The target is a DUF3000 family protein from Cutibacterium. Its binding site is a patch of strands, bearing nonpolar side chains and arginines, bordered by loops.

Target sequence: MYPVDFEELRSRILKYSWSSKLEVREIPAPTRISPFSVAIEGSVIIKGDELGSGRLILLHNPSGSEAWRGTSRFVAMIRAEVDPSMASDPLVGNVAWSWLTDSLDTHHALRHAEAGTVTSVVSRPFGQLAADPESNHIEVRASWTPTFSTAEDVDSHAESWSDLCLLSCGVSPIPDEITAISPRRAKLA

Starting 65-residue minibinder: MVKLSDLGPLSEFLLIELHFHFEENPKSSPEAIKVFEKIKDKILKMVPEENREEIRKQLEEIKYD

Computed backbone of the complex, before any changes:
Amino acid sequence: MYPVDFEELRSRILKYSWSSKLEVREIPAPTRISPFSVAIEGSVIIKGDELGSGRLILLHNPSGSEAWRGTSRFVAMIRAEVDPSMASDPLVGNVAWSWLTDSLDTHHALRHAEAGTVTSVVSRPFGQLAADPESNHIEVRASWTPTFSTAEDVDSHAESWSDLCLLSCGVSPIPDEITAISPRRAKLA
Amino acid sequence: MVKLSDLGPLSEFLLIELHFHFEENPKSSPEAIKVFEKIKDKILKMVPEENREEIRKQLEEIKYD
């Protein structure tokens, strides 16, 4: 077994068949963190409205990184509009984190060294801005070290990032012919 | 030699945020430059003192223009 070529991983990410609910494009990748990288941005679009967006970055250093305990690193950054009850829920961080870890498990995305933060933001306008609407969003920042045996292994990580983007926006990643698990489960987690 | 890729997850997020701020603001206002310098300072404070000079040199290669 020889190491998977980064260009094969990059090409596979850029050609991935994304959910119809997620509009994905390549964006300029960081050039100063690792010798090789690729970055994409997805927008969750429902009936012409963007409910949130996410970025997925794959970093690669053939020399490895002790911080990653590996040679590759995924970094995900999601921003999603949520209703006020979700933004104020003290469990929102646990729920959002579980969306990522459960999806990685469901798709059998082999990985380790998961780390991240979930930030809730509530903005209430006052004074001259008092007529403006309140805004509520969450920001999920996550990174993890994948294990790649073949370039096809990237698919499970890509699908998990897609799931996280959709779930963060309150959108089911499950196809219409398979009923999603109850919305009350997302609220309780 | 310690590299930017050897830093921990919080520095990793800050470095990627710094990258996107540069992409969104390539001709940075004085206010944006202050934000960029604060992000770089946060990263340096997370780096063990023996490695700070090497990481600072690498961060200085990231330009605002």

All structures and binding effects here are computed and would need confirming by experiment. Each variant alters the parent sequence, meaning the best binder so far, and is compared with it. Residues belong to the binder unless marked as the target's.

What happens with p.Pro9Leu, p.Glu24Asp and p.Glu61Thr, whose original residues respectively touch target Ala115, pair with target Arg55 and make a backbone hydrogen bond to target Arg32?

Prediction: Binding is far less likely, by the model. No reliable placement emerges, so contacts cannot identify the cause.

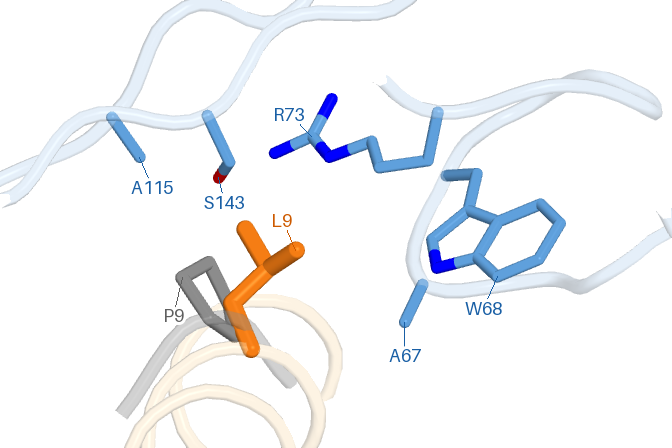
Close-up of p.Pro9Leu (old side chain gray, new orange), with target residues including Trp68 and Ala115 in blue. Only one of the repeated predictions is pictured each time, with dashes for its possible hydrogen bonds; the text follows the consensus of the predictions, so the two can differ.

Glu23 rests against target Pro28; what does p.Glu23Gln do?

Prediction: It is predicted to diminish binding. Gln23 adds a hydrogen bond to that proline's backbone, which leaves the decline unexplained.

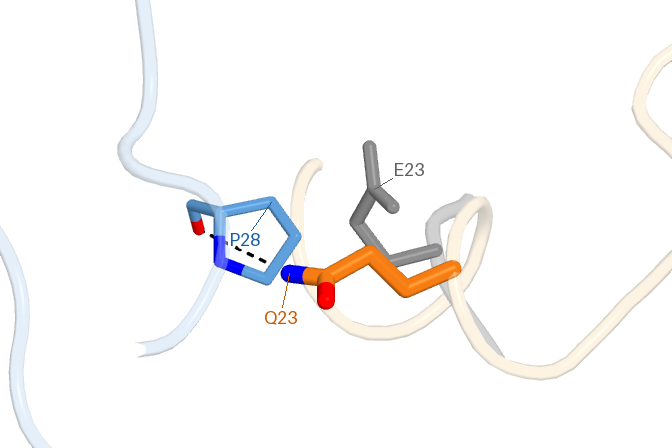
p.Glu23Gln beside target Pro28.

What if p.Glu23Gln comes with p.Glu17Asp and p.His19Asp? Glu17 contacts target Met77 and Arg141, while His19 lies along target Pro28 to Pro30.

Prediction: The trio is predicted to boost binding and becomes the parent sequence. Asp17 keeps a salt bridge to target Arg141. Asp19 hydrogen-bonds to the backbone of target Thr31 and Arg32, and Gln23 to that of target Pro28 and Ala29. This hold on the loop may outweigh hydrogen bonds lost at Ser5.

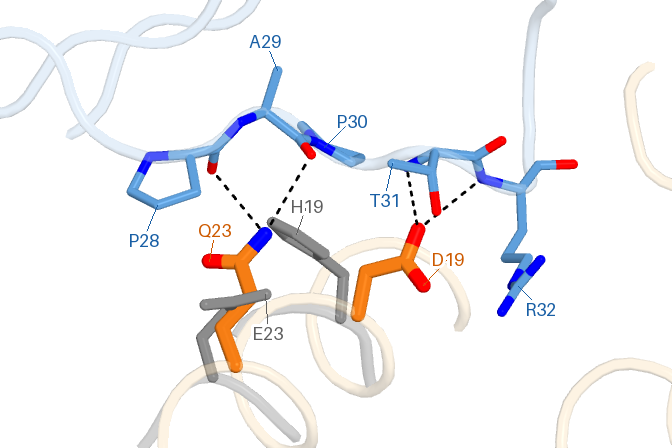
p.His19Asp and p.Glu23Gln along target Pro28 to Arg32.

How do p.Asp17Tyr, p.Asp19Val and p.Ile62Ser fare, given that Asp17 pairs with target Arg141 and the other two contact target Arg32?

Prediction: They are predicted to be very damaging. The complex is uncertain, though removing acids near arginines could contribute.

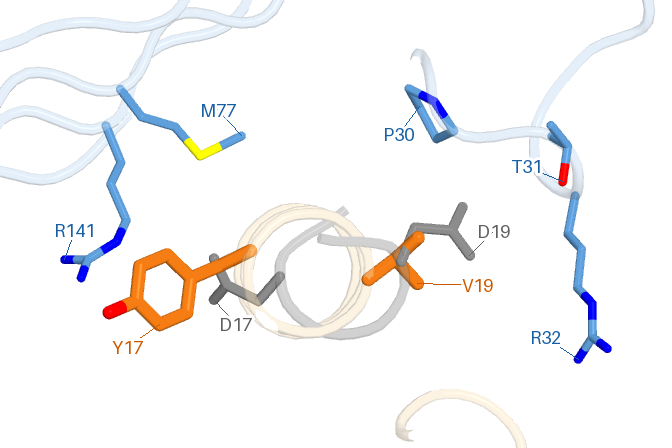
p.Asp19Val and p.Asp17Tyr with target Arg32, Met77 and Arg141.

What follows from p.Asp19His, p.Asn25Tyr and p.Lys38Glu? Of the original residues, only Asp19 steadily contacts the target, along its Pro30 to Arg32 stretch.

Prediction: By the model, this variant is much less likely to bind. His19 regains its starting contacts and the others stay off the interface. Glu12 and Ile16 shift their packing, but no single substitution can be blamed.

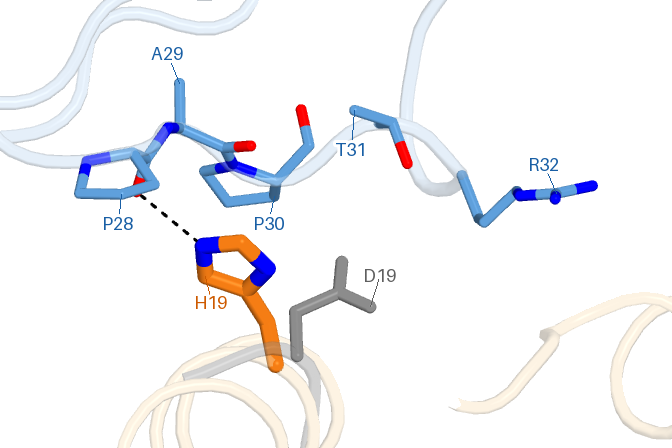
p.Asp19His beside target Pro28 to Arg32.

Gln23 hydrogen-bonds to the backbone of target Pro28 and Ala29; what does the reversal p.Gln23Glu do?

Prediction: It is predicted to diminish binding sharply. Glu23 still touches target Pro28 but cannot donate hydrogen bonds. Since glutamate was preferred in the starting binder, context seems to matter: Asp19, a helical turn away, may now repel it.

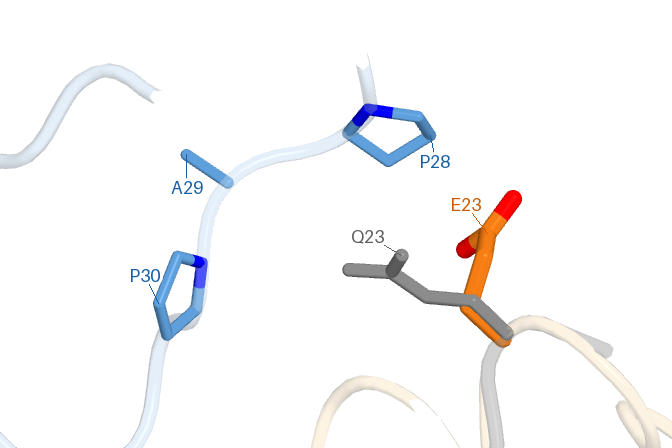
p.Gln23Glu near target Pro28 and Ala29.

What about p.Glu12Arg? Glu12 touches target Ile33 and Val75, hydrogen-bonds to target Trp68 and Ser143, and pairs with target Arg73.

Prediction: The charge reversal is predicted to be severely damaging. Arg12 retains only the packing against target Ile33 and sits near target Arg73, which probably repels it.

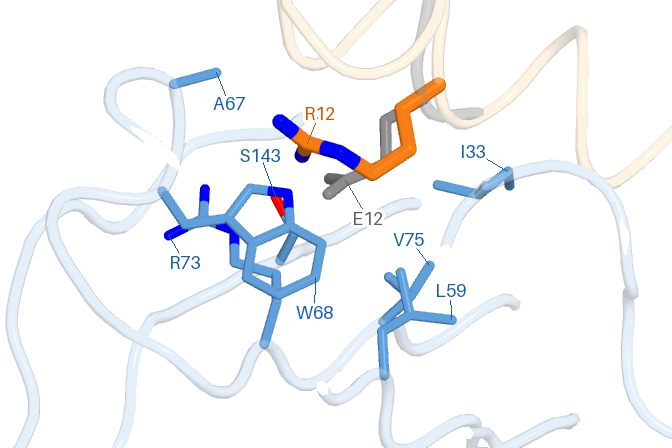
p.Glu12Arg among target Ile33, Trp68 and Arg73.

Ser5 touches target Ile33 and bonds through its backbone to target Ser65; how does p.Ser5Gln compare?

Prediction: Binding becomes less likely, by the model. Gln5 keeps the first contact but loses the hydrogen bond, perhaps because a longer side chain displaces the binder's loop.

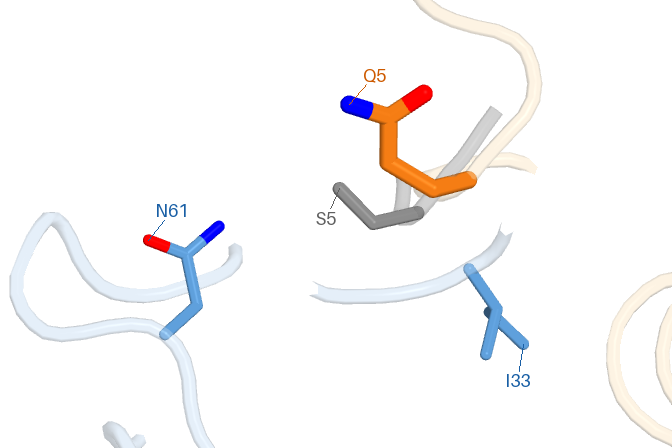
p.Ser5Gln with target Ile33 and Asn61.

What results from p.Asp6Met, p.Phe13Trp, p.Asp19Gln and p.Gln23Phe? Phe13 nestles on the strands around target Val75 and Met77, while the others hydrogen-bond to target loop backbones.

Prediction: The set is predicted to diminish binding greatly, and the model finds no dependable arrangement. Crowding and lost hydrogen bonds are possible causes.

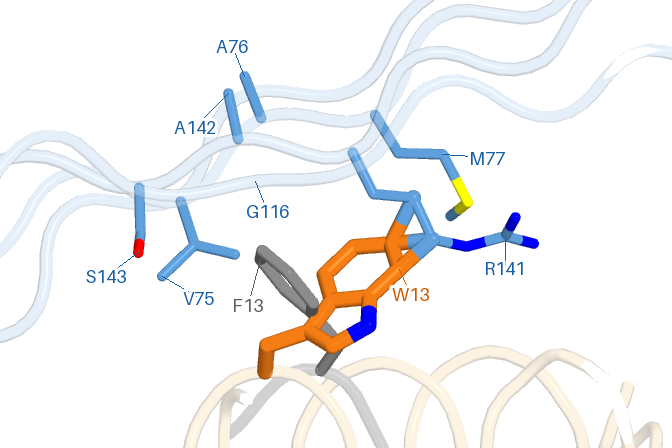
p.Phe13Trp against target Val75, Met77 and Arg141.

What does p.Glu12Leu do, replacing the acid that bonds to target Trp68, Arg73 and Ser143?

Prediction: It is predicted to be advantageous and is carried forward. Leu12 sits against target Ile33, Leu59 and Val75. These nonpolar surroundings probably suit leucine better than either charged residue, since burying a charge is costly.

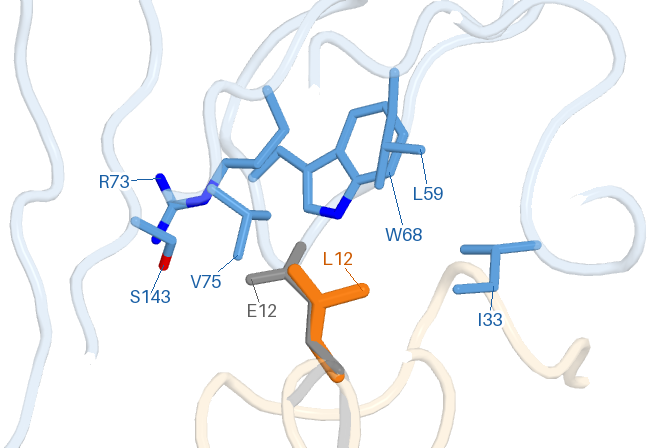
p.Glu12Leu among target Ile33, Leu59 and Val75.

How do p.Leu12Phe, p.Phe13Val, p.Leu15Ser and p.Phe20Gln fare? Both leucines touch target Ile33, Phe13 lies on the strands, and Phe20 meets target Ile27, Pro30, Arg55 and Ile57.

Prediction: The model makes binding far less likely. Phe12 reaches additional residues and Gln20 gains hydrogen bonds, but Val13 covers less surface, Ser15 only grazes target Ile33, and Glu24 loses its salt bridge. Reduced nonpolar packing may dominate.

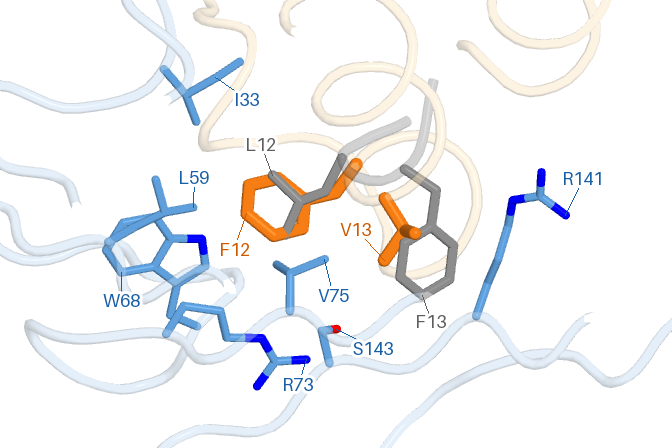
p.Phe13Val and p.Leu12Phe with target Ile33, Val75 and Arg141.

What does p.Asp19His do alone, now that Asp19 touches target Pro30, bonds to target Thr31 and pairs with target Arg32?

Prediction: It is predicted to boost binding and enters the parent sequence. His19 hydrogen-bonds to the backbone of target Pro28 and leans on target Ala29 and Pro30, while Ser5 regains backbone bonds to target Ile33 and Trp68, which may help. The earlier loss involving this substitution could reflect its companions or the Glu12 background.

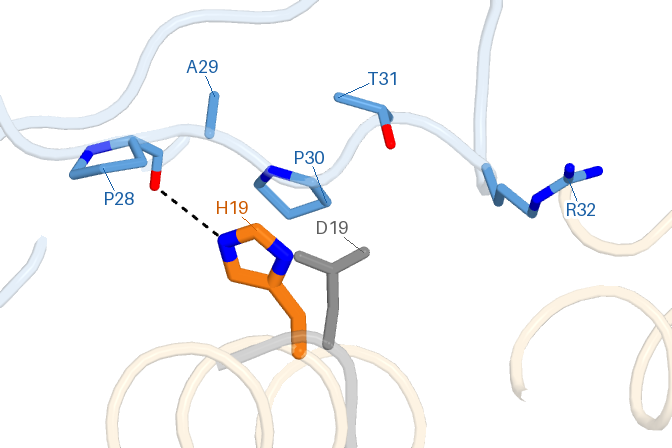
p.Asp19His along target Pro28 to Arg32.

What comes of p.Leu4Glu, p.Leu12Ile and p.Leu15Ile, where Leu4 touches target Arg32 and the others share target Ile33?

Prediction: Together they are predicted to be highly damaging, leaving no trustworthy complex. Isoleucine's branching may fit this helix poorly, but the new charge could equally be responsible.

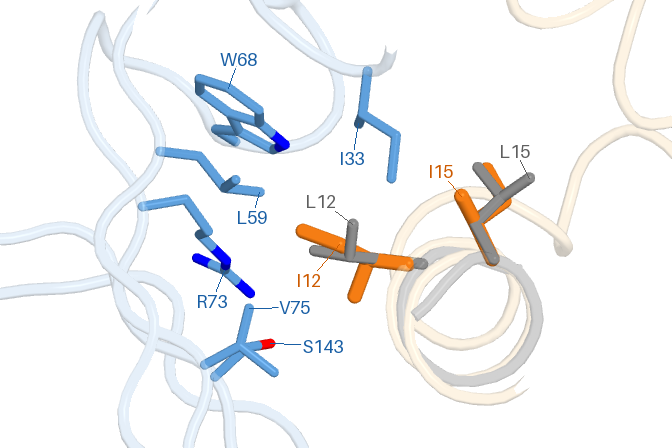
p.Leu12Ile and p.Leu15Ile near target Ile33, Leu59 and Val75.

And p.Ser28Asp, p.Val35Phe, p.Lys45Ser and p.Tyr64Asn, all at positions without lasting target contact?

Prediction: This variant is more likely to bind, by the model, and becomes the parent sequence. The new residues also stay off the interface, so contacts do not explain the gain; an effect on the binder's fold is possible.

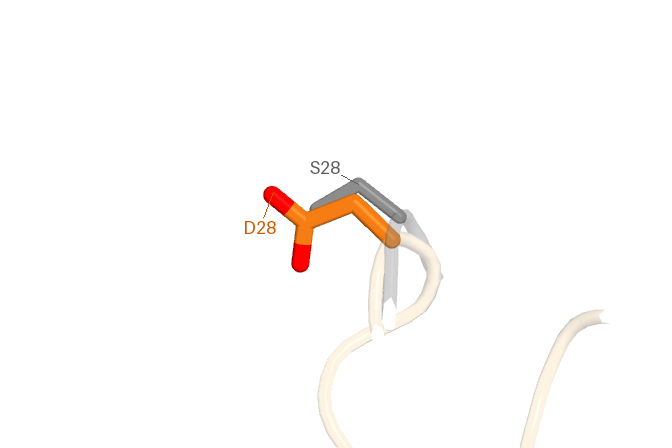
p.Ser28Asp, with no target residue close enough to draw.

Phe13 contacts target Val75, Met77, Gly116 and Arg141 to Ser143; what does p.Phe13Tyr change?

Prediction: It is predicted to be tolerated, with about equal binding, and the parent sequence stays. Tyr13 keeps that packing and adds hydrogen bonds to target Ala115 and Ser143, which may merely repay the cost of burying its hydroxyl.

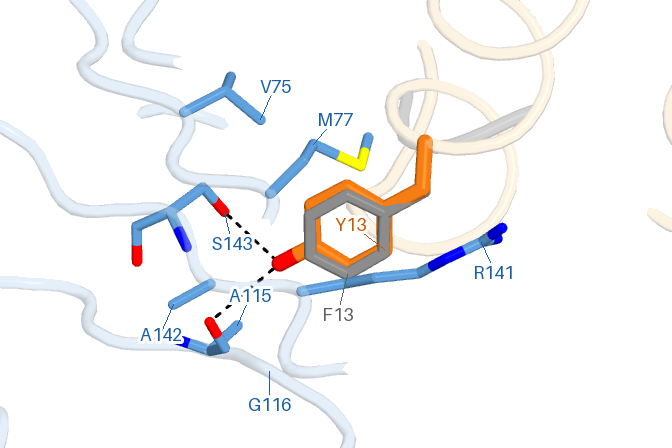
p.Phe13Tyr with target Val75, Ala115 and Ser143.

How does p.Phe20Leu fare, replacing a ring that touches target Ile27, Arg55 and Ile57?

Prediction: Modelled binding is essentially unchanged, and Phe20 is retained. Leu20 touches only target Arg55, while Gln23 regains a hydrogen bond to target Pro28, possibly compensating.

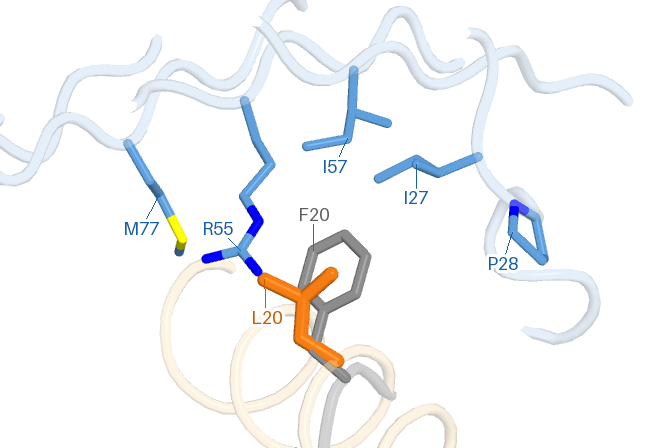
p.Phe20Leu near target Ile27, Arg55 and Ile57.

Asp65 forms a salt bridge with target Arg32; what follows from p.Asp65Glu?

Prediction: The swap is predicted to be neutral and is not adopted. Glu65 hydrogen-bonds to target Thr31 instead, suggesting that the chain's end can trade contacts cheaply.

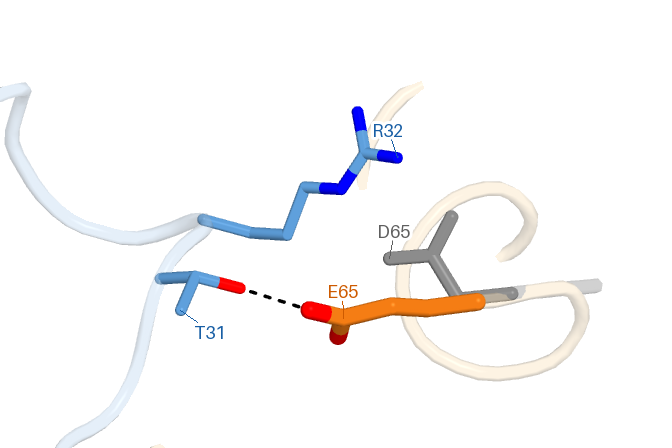
p.Asp65Glu beside target Thr31 and Arg32.

The best design carries p.Glu12Leu, p.Glu17Asp, p.Glu23Gln, p.Ser28Asp, p.Val35Phe, p.Lys45Ser and p.Tyr64Asn, with His19 restored. Its interface is confidently modelled, and it is predicted to be far more likely to bind than the starting binder.

Final sequence: MVKLSDLGPLSLFLLIDLHFHFQENPKDSPEAIKFFEKIKDKILSMVPEENREEIRKQLEEIKND

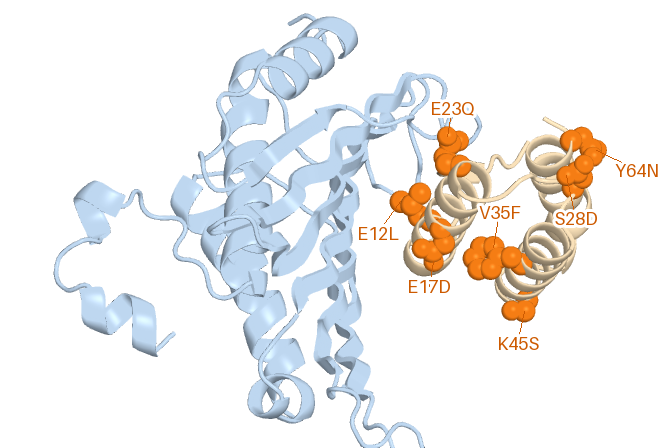
The final complex, with the target pale blue, the binder pale orange and side chains differing from the start as orange spheres.

For this target, the predictions favor a helix that lays nonpolar side chains against target Ile33, Ile57, Leu59, Val75 and Met77: leucine at 12, phenylalanine or tyrosine at 13, and the supporting Leu15 and Ile16. Position 20 accepts phenylalanine or leucine. Along the target's loops, they favor a small serine at 5 and, alongside Leu12, histidine at 19; glutamine at 23 was preferred when Asp17 and Asp19 were present. Acids at 17, 24, 61 and 65 meet the target's arginines in the model, though their separate contributions are unresolved.

The predictions argue against positive charge at 12, a longer side chain at 5 and acids at both 19 and 23. Less certainly, because those substitutions came in groups, they also discourage shrinking or reshaping several of the central nonpolar residues at once.